Scientist: An exposed tryptophan on a strand marks this site on CutA, a divalent-cation tolerance protein from the Bacteroidota/Chlorobiota group. The binder is an antibody Fv, numbered sequentially along each chain.

Target: MGTEFILVLTTIEKYLNAVQIAKVLIAEKLAACCTILQNATSFYEWQGALEDRKENVLLIKTTKVKFEALRNRIVELHTDKVPEIISVKIDDGLKEYLSWVEATTM

Starting design: VH: QVQLKQSGPGLVAPSQSLSITCTVSGFSLTFYGVSWVRQPPGKGLEWLGVIEFDGSTDYNSALKSRLTISKDNSKSQVFLKMNSLQSEDTARYYCASSLGLYTYMAYWGQGTSVTVSA VL: DVLMTQSPLSLPVSLGDQASISCRSSQSLARPREATFLEWYLQKPGQSPKLLIYKASNRFSGVPNRFSGSGSGTDFTLKISRVEAEDLGVYYCFQSLDYPATFGGGTKLEIK

Computed backbone of the complex, before any changes:
């Protein structure tokens, strides 16, 4: 059991930028898989006003040891001033899939 | 190491076409875009356009009708073509790219000096 | 198109001085939640331009911390806390928020 697996979420307005982030993270072995969910709508307060924005949600599968590098790389590629970049621990999964995630991000 | 190397003619007759090739190494054109910028002698920088990683393009409004940017991902080459050259098109032409957002130009080619004269 | 206006056009300094260069955009570069796509480039004599600052205030890799960018909306400033000989050249601001992306007219930093 040495490897801790995580799901990282980030949201971004433009699909082109979501695709670029996904491709770069995979190519640089910072993530094993990135899934893009389109047509989300976020609601939030910004500078005193209620705002909303259409967004793309990236679901990123990787390991805990990669998080700092992955986060820094997303910040470089992201268009938001303060981008949403959060992680959730993967409690359990298909062992072959998780082994693939570890191997792919080495 | 990231490199952009440019080739193309130095002297062009009026009304003819300019073609410059930018050959990139150290990164993939399928991940990052390339921008083109020119600088007339003794003057400032002028953005010409960009080709994005997915092949989509945007151009300087004043030059759009004469300007085409294209690429060949497998050869790591980006092409600038400009038609109907005039004397005011005399400039040093640069290609540039980023390893982040396509909006900034972190790495620059050496530039191609182009003179338009009769 | 967004017009970028720089001042001063020429900035004579002594080595060790602080220098401050202004850039103003014809339209606000601020959008809710978005980073400000405002950049600073230095072009030394006979060289290709080099990126100094991106997203208004972030130093690019290898850029000394004596360079700092600030500002928002329509008004932006590049500061050099202690000018060195290698800092001489022409500085350009650049916006890439809306295509076509546009440069400022340039500011020449030169010795008094």
């Amino acid at each position: 059991m040495g490897t801790e697996f995580i799901l990282v979420l980030t949201t971004i307005e433009k699909y082109l930028n979501a695709v670029q982030i996904a491709k770069v993270l995979i190519a640089e072995k910072l993530a094993a898989c990135c899934t893009i969910l389109q047509n989300a709508t976020s609601f939030y307060e910004w500078q005193g006003a209620l705002e909303d924005r259409k967004e793309n949600v990236l679901l990123i599968k990787t390991t805990k040891v990669k998080f700092e590098a992955l986060r820094n790389r997303i910040v470089e590629l992201h268009t938001d001033k303060v981008p949403e970049i959060i992680s959730v621990k993967i409690d359990d999964g298909l062992k072959e899939y998780l082994s693939w995630v570890e191997a792919t991000t080495m | 190491q990231v490199q952009l190397k440019q080739s193309g003619p130095g002297l062009v007759a009026p009304s003819q076409s300019l073609s410059i090739t930018c050959t990139v190494s150290g990164f993939s054109l399928t991940f990052y875009g390339v921008s083109w910028v020119r600088q007339p002698p003794g003057k400032g920088l002028e953005w010409l356009g960009v080709i994005e990683f997915d092949g989509s393009t945007d151009y300087n409004s004043a030059l759009k009708s004469r300007l085409t940017i294209s690429k060949d991902n497998s050869k790591s080459q980006v092409f600038l073509k400009m038609n109907s050259l005039q004397s005011e098109d005399t400039a040093r032409y640069y290609c540039a790219s980023s390893l982040g957002l396509y909006t900034y130009m972190a790495y620059w080619g050496q530039g191609t000096s182009v003179t338009v004269s009769a | 198109d967004v017009l970028m206006t720089q001042s001063p056009l020429s900035l004579p300094v002594s080595l060790g001085d602080q220098a401050s260069i202004s850039c103003r955009s014809s339209q606000s570069l601020a959008r809710p939640r978005e980073a400000t796509f405002l950049e600073w480039y230095l072009q030394k004599p006979g060289q290709s331009p080099k990126l100094l600052i991106y997203k208004a205030s972030n130093r690019f890799s290898g850029v000394p911390n004596r360079f700092s960018g600030s500002g928002s909306g329509t008004d932006f400033t590049l500061k050099i806390s202690r000018v060195e000989a290698e800092d001489l050249g022409v500085y350009y601001c650049f916006q890439s928020l809306d295509y076509p992306a546009t440069f400022g007219g340039g500011t020449k930093l030169e010795i008094k």

Colleague: That tryptophan is target W46. Light CDR-L1 meets it and the adjoining loops, while the heavy chain faces the helices. Every structure and outcome here is computed by a model, with no binding measured.

Scientist: What does the first round, heavy Y104->A / light E34->R, do?

Colleague: Predicted affinity is higher, making this the working design. In CDR-L1, E34 sits near the like charge of target E13. Arginine forms a salt bridge there and rests against target T79, though it approaches positive K14. Relieved repulsion plausibly helps, but the heavy swap, despite making no steady contact, could contribute.

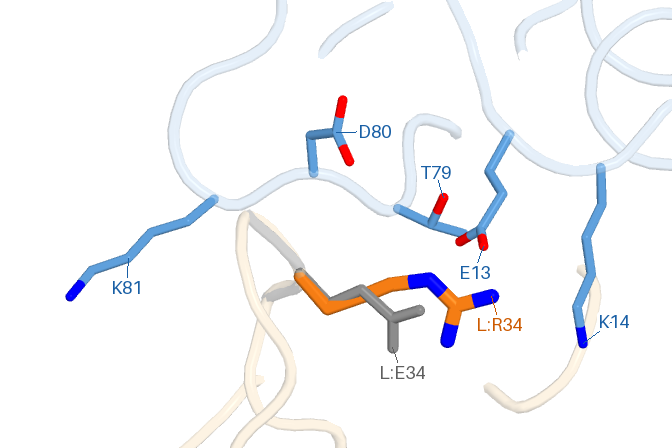
Light E34->R beside target E13, K14 and T79, with the old side chain gray, the new orange and target residues blue. Throughout, dashed lines are the polar contacts of just the one model drawn; the text goes by what most predictions agree on, which may be fewer bonds.

Scientist: And heavy F53->I / L101->S?

Colleague: It scores about level, so the working design stays. Isoleucine in CDR-H2 covers target L16, V19 and Q20 as phenylalanine does, suggesting either hydrophobic shape fits. In CDR-H3, position 101 trades packing against target L16 and N17 for backbone hydrogen bonds to N17 and Q20.

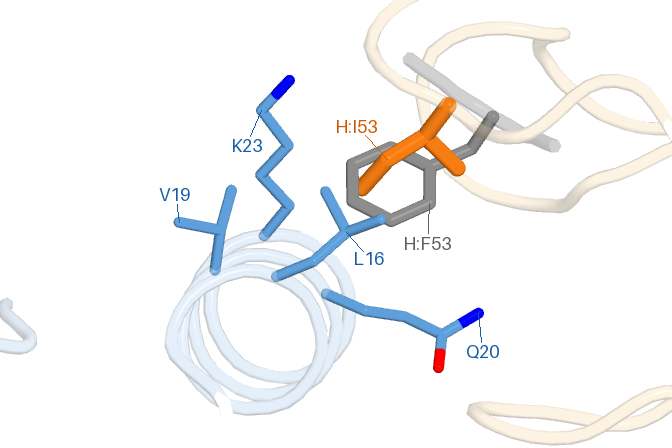
Heavy F53->I beside target L16, V19 and Q20.

Scientist: What about heavy Y32->Q / light F37->L / light K55->R?

Colleague: The modelled interaction gets weaker. Heavy 32, in CDR-H1, loses its hydrogen bond to target R73, and light 37 loses its hold on T79. Light 55, in CDR-L2, still bonds to target V75's backbone but exchanges H78 for E76. Any of these could matter.

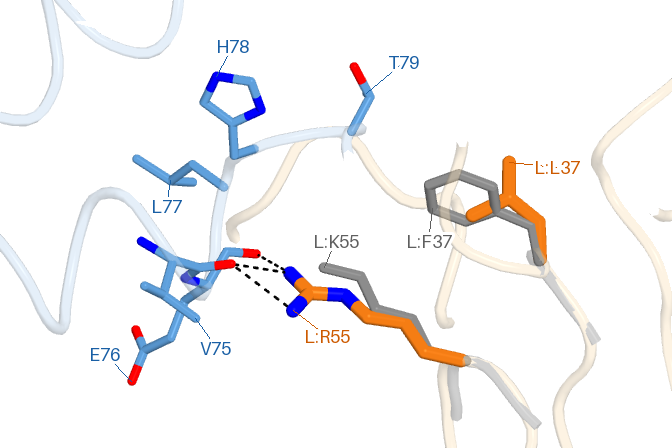
Light K55->R / F37->L near target V75, E76, H78 and T79.

Scientist: Heavy F31->P / F53->W / Y102->D?

Colleague: That scores far below the working design, with no reliable pose. Heavy F31 normally lies against target K23, V24 and A27, its backbone bonding to Q20. Proline may distort that loop, tryptophan may crowd the helix, or Y102's packing against target K14 may be missed.

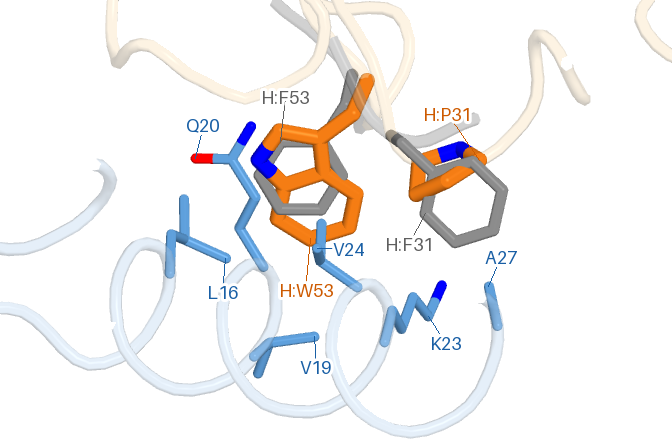
Heavy F53->W / F31->P by target L16, Q20, K23 and V24.

Scientist: How does heavy F53->R / light R33->V / light R34->K fare?

Colleague: Predicted affinity is much lower, and the placement is too uncertain to read. The swaps put charge where heavy F53 covers a largely hydrophobic patch, and remove light R33, which bridges to target E55 and D80. Their shares can't be separated.

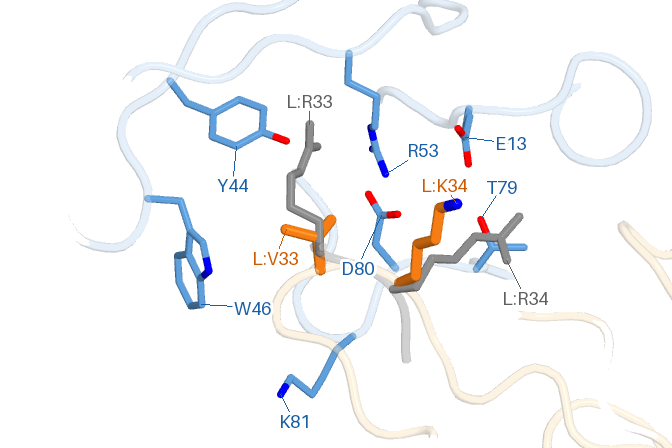
Light R33->V / R34->K near target E13, Y44, W46 and D80.

Scientist: And light R33->V alone?

Colleague: The modelled interaction gets much weaker. Valine still touches target Y44 and W46 and keeps the backbone hydrogen bond to K81, but the salt bridges to E55 and D80 vanish. Arginine's long, positive side chain seems to suit this aromatic and acidic pocket, despite target R53 nearby.

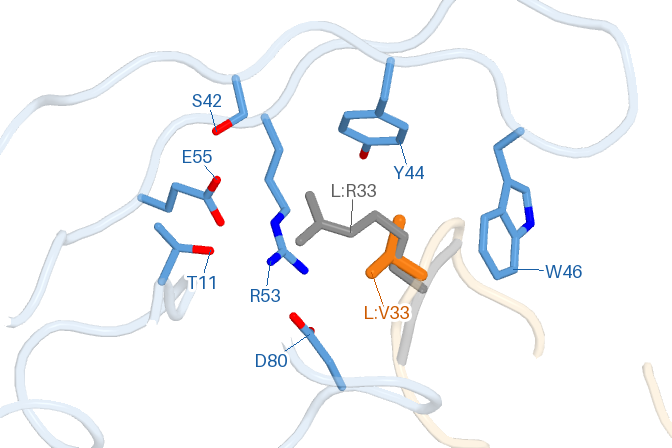
Light R33->V among target Y44, W46, E55 and D80.

Scientist: What happens with light R33->E?

Colleague: It scores below the working design. Glutamate pairs with target R53, which may explain why it costs less than valine. However, it loses W46 and the original salt bridges, and faces D80's like charge.

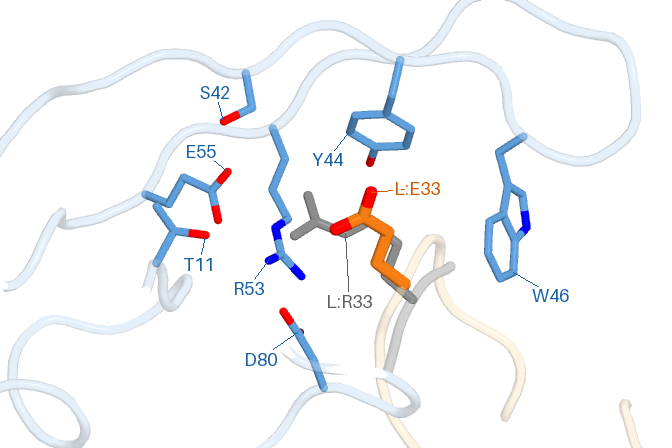
Light R33->E among target Y44, R53, E55 and D80.

Scientist: Heavy G100->A?

Colleague: Predicted affinity is essentially unchanged, and glycine stays. This CDR-H3 position goes from brushing target Q20 to brushing R73, E76 and L77. Heavy Y102 gains contact with T79 while heavy L101 leaves L16 and N17, perhaps an even trade.

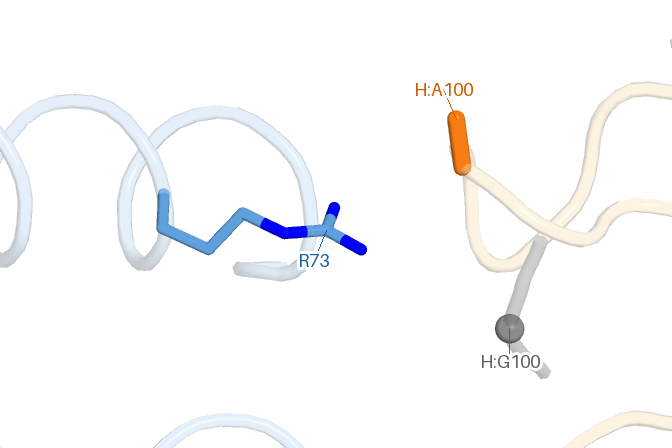
Heavy G100->A near target R73, with the old binder laid onto the new pose.

Scientist: What of heavy Y32->W / light R33->V?

Colleague: The modelled interaction gets weaker, with valine again lacking the salt bridges. Tryptophan gives up the hydrogen bond to target R73 but lies against Q20, V24 and L77. The drop is smaller than with valine alone, so that packing may partly compensate.

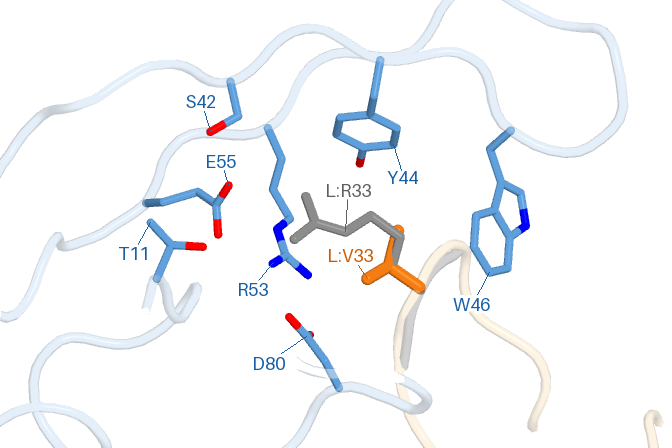
Light R33->V beside target Y44, W46, R53 and D80.

Scientist: Heavy Y32->S / light P32->V / light R33->S?

Colleague: Predicted affinity is far lower, and no trustworthy pose emerges. Besides losing the heavy tyrosine and light arginine, this removes a proline that rests against target W46 and E51 and may stiffen CDR-L1.

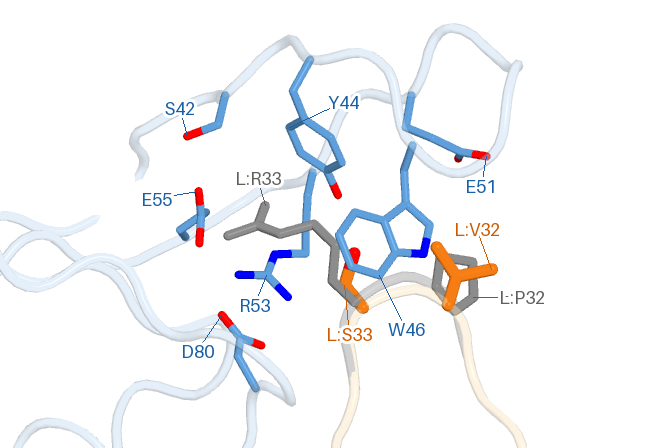
Light R33->S / P32->V near target W46, E51, E55 and D80.

Scientist: How about heavy F31->L?

Colleague: It scores above the working design and replaces it. Leucine keeps the same contacts with target Q20, K23, V24 and A27, so those don't explain the gain. Its smaller size may let neighbours settle: heavy Y32 now bonds to target E28, heavy F53 reaches K23 and heavy Y102 meets T79, although heavy T30 and L101 lose contacts.

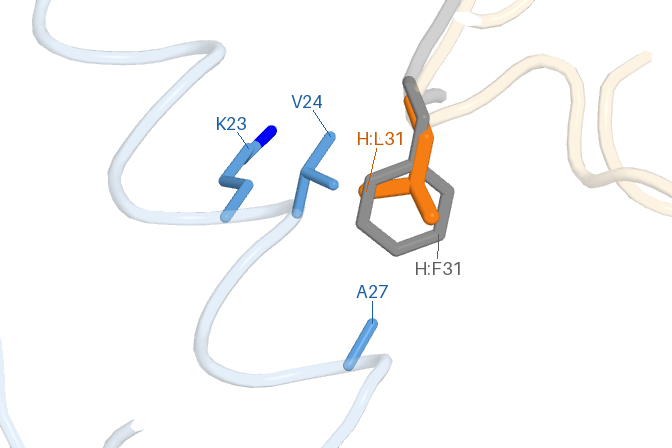
Heavy F31->L against target K23, V24 and A27.

Scientist: And heavy Y32->F / heavy A106->Q / light R31->K?

Colleague: The modelled interaction gets stronger, and all three swaps join the working design. Phenylalanine stays against target V24 but loses the hydrogen bonds to E28 and R73, while heavy L99's backbone picks up R73. The hydroxyl therefore looks dispensable. The other swaps make no steady target contact, but credit can't be assigned.

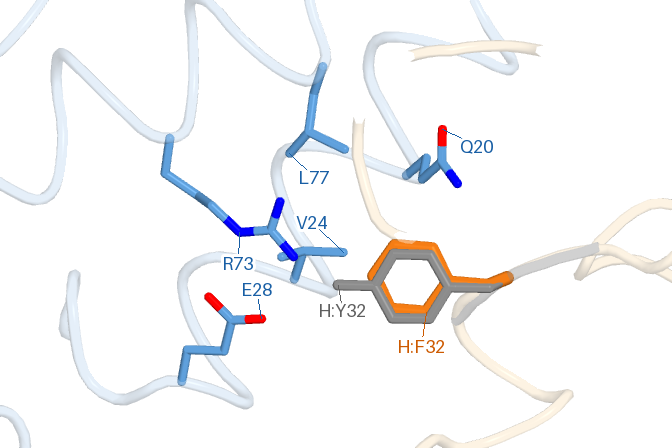
Heavy Y32->F near target V24, E28 and R73.

Scientist: Heavy L31->V / light P32->V / light R33->Y?

Colleague: Predicted affinity is much lower. Heavy 31 no longer reaches target A27, and light 32 loses E51. Tyrosine keeps contact with target Y44 and W46 but cannot form salt bridges, a likely cost given the earlier swaps there.

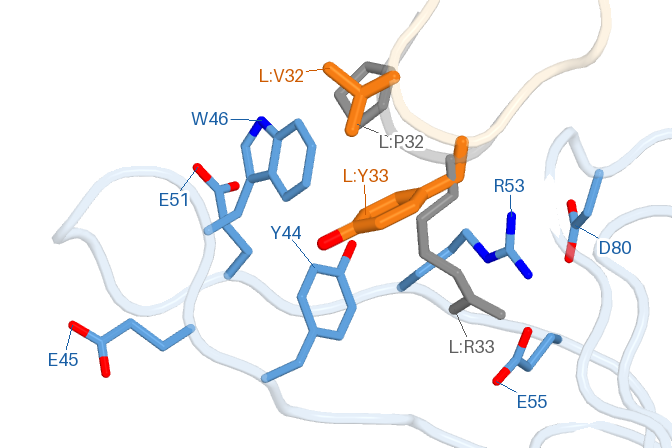
Light R33->Y / P32->V among target Y44, W46, E51 and D80.

Scientist: What comes of heavy F32->R / light F37->Y?

Colleague: That scores far below the working design. Arginine loses target V24 and sits near positive R73, which no longer bonds to heavy L99. Tyrosine keeps T79 and adds a hydrogen bond to target H78's backbone. Repulsion is the likelier cause, though neither swap appears alone.

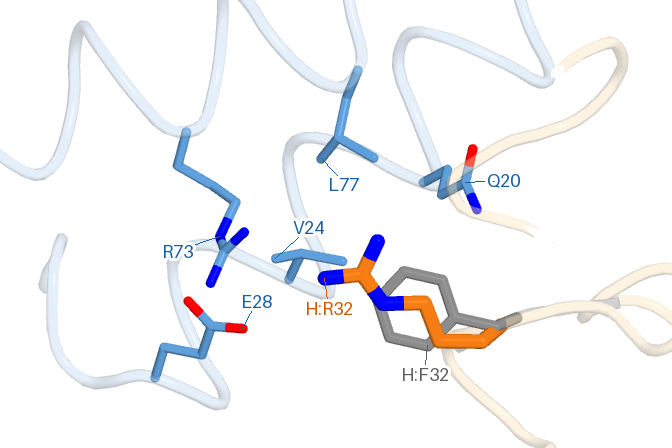
Heavy F32->R near target V24, E28 and R73.

Scientist: Heavy L31->V / L101->S?

Colleague: The modelled interaction gets far weaker. Valine loses target V24 and A27, while serine gives up only a glancing contact with E76. Since that serine appeared in an earlier neutral round, valine's shorter reach is the main suspect.

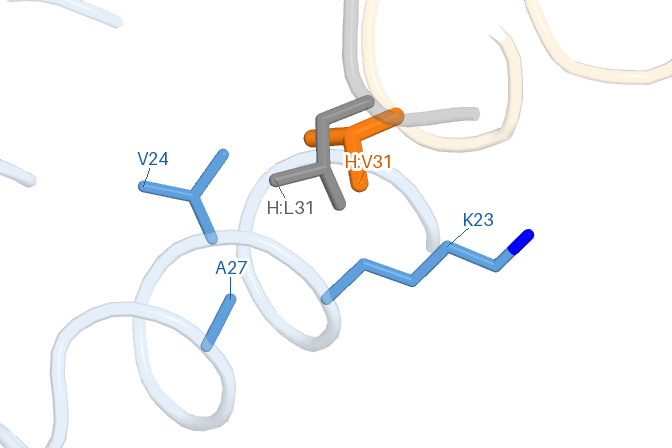
Heavy L31->V beside target K23, V24 and A27.

Scientist: And heavy L31->P / light A35->P?

Colleague: Predicted affinity is far lower, without a dependable pose. Both original residues hydrogen-bond through their backbones, heavy L31 to target Q20 and light A35 to T79. Proline lacks an amide hydrogen and restricts loop shape, so either swap could disrupt that fit.

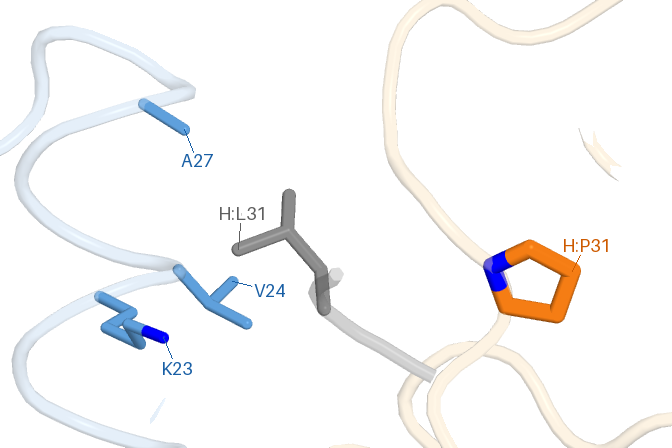
Heavy L31->P near target K23, V24 and A27, with the variant laid onto the earlier design's pose.

Scientist: Which design is best overall?

Colleague: The one carrying heavy F31->L / Y32->F / Y104->A / A106->Q and light R31->K / E34->R. Its predicted affinity is far higher than the start's, and its modelled interface is confident.

Final design: VH: QVQLKQSGPGLVAPSQSLSITCTVSGFSLTLFGVSWVRQPPGKGLEWLGVIEFDGSTDYNSALKSRLTISKDNSKSQVFLKMNSLQSEDTARYYCASSLGLYTAMQYWGQGTSVTVSA VL: DVLMTQSPLSLPVSLGDQASISCRSSQSLAKPRRATFLEWYLQKPGQSPKLLIYKASNRFSGVPNRFSGSGSGTDFTLKISRVEAEDLGVYYCFQSLDYPATFGGGTKLEIK

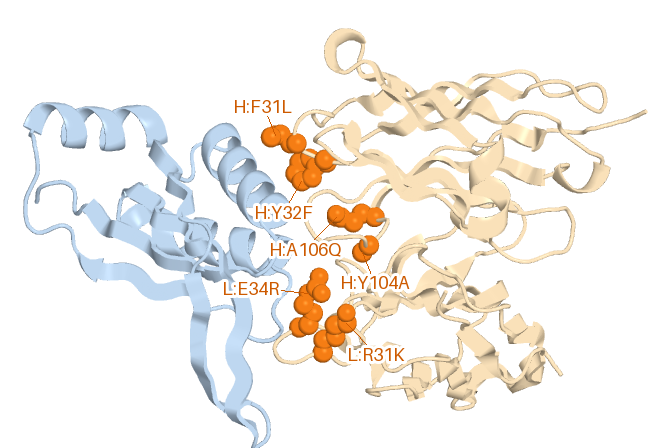
The final complex, with the target pale blue, the binder pale orange and side chains differing from the start as orange spheres.

Scientist: So what does this target want from a binder?

Colleague: The predictions favor arginine at light 33, lying against target Y44 and W46 and bridging to E55 and D80. Around it they retain light P32 against W46, A35 and F37 at T79, and K55 bonding to the backbone of V75 and H78. Arginine appears preferable to glutamate at light 34, although its salt bridge to target E13 doesn't persist in the final model.

Along the target helix from L16 to A27, they favor hydrophobic side chains: leucine at heavy 31, an aromatic ring at heavy 32, and phenylalanine or perhaps isoleucine at heavy 53. They argue against replacing light R33 and, on evidence from combined swaps, against valine at heavy 31, positive charge at heavy 32, and proline at heavy 31 or light 35.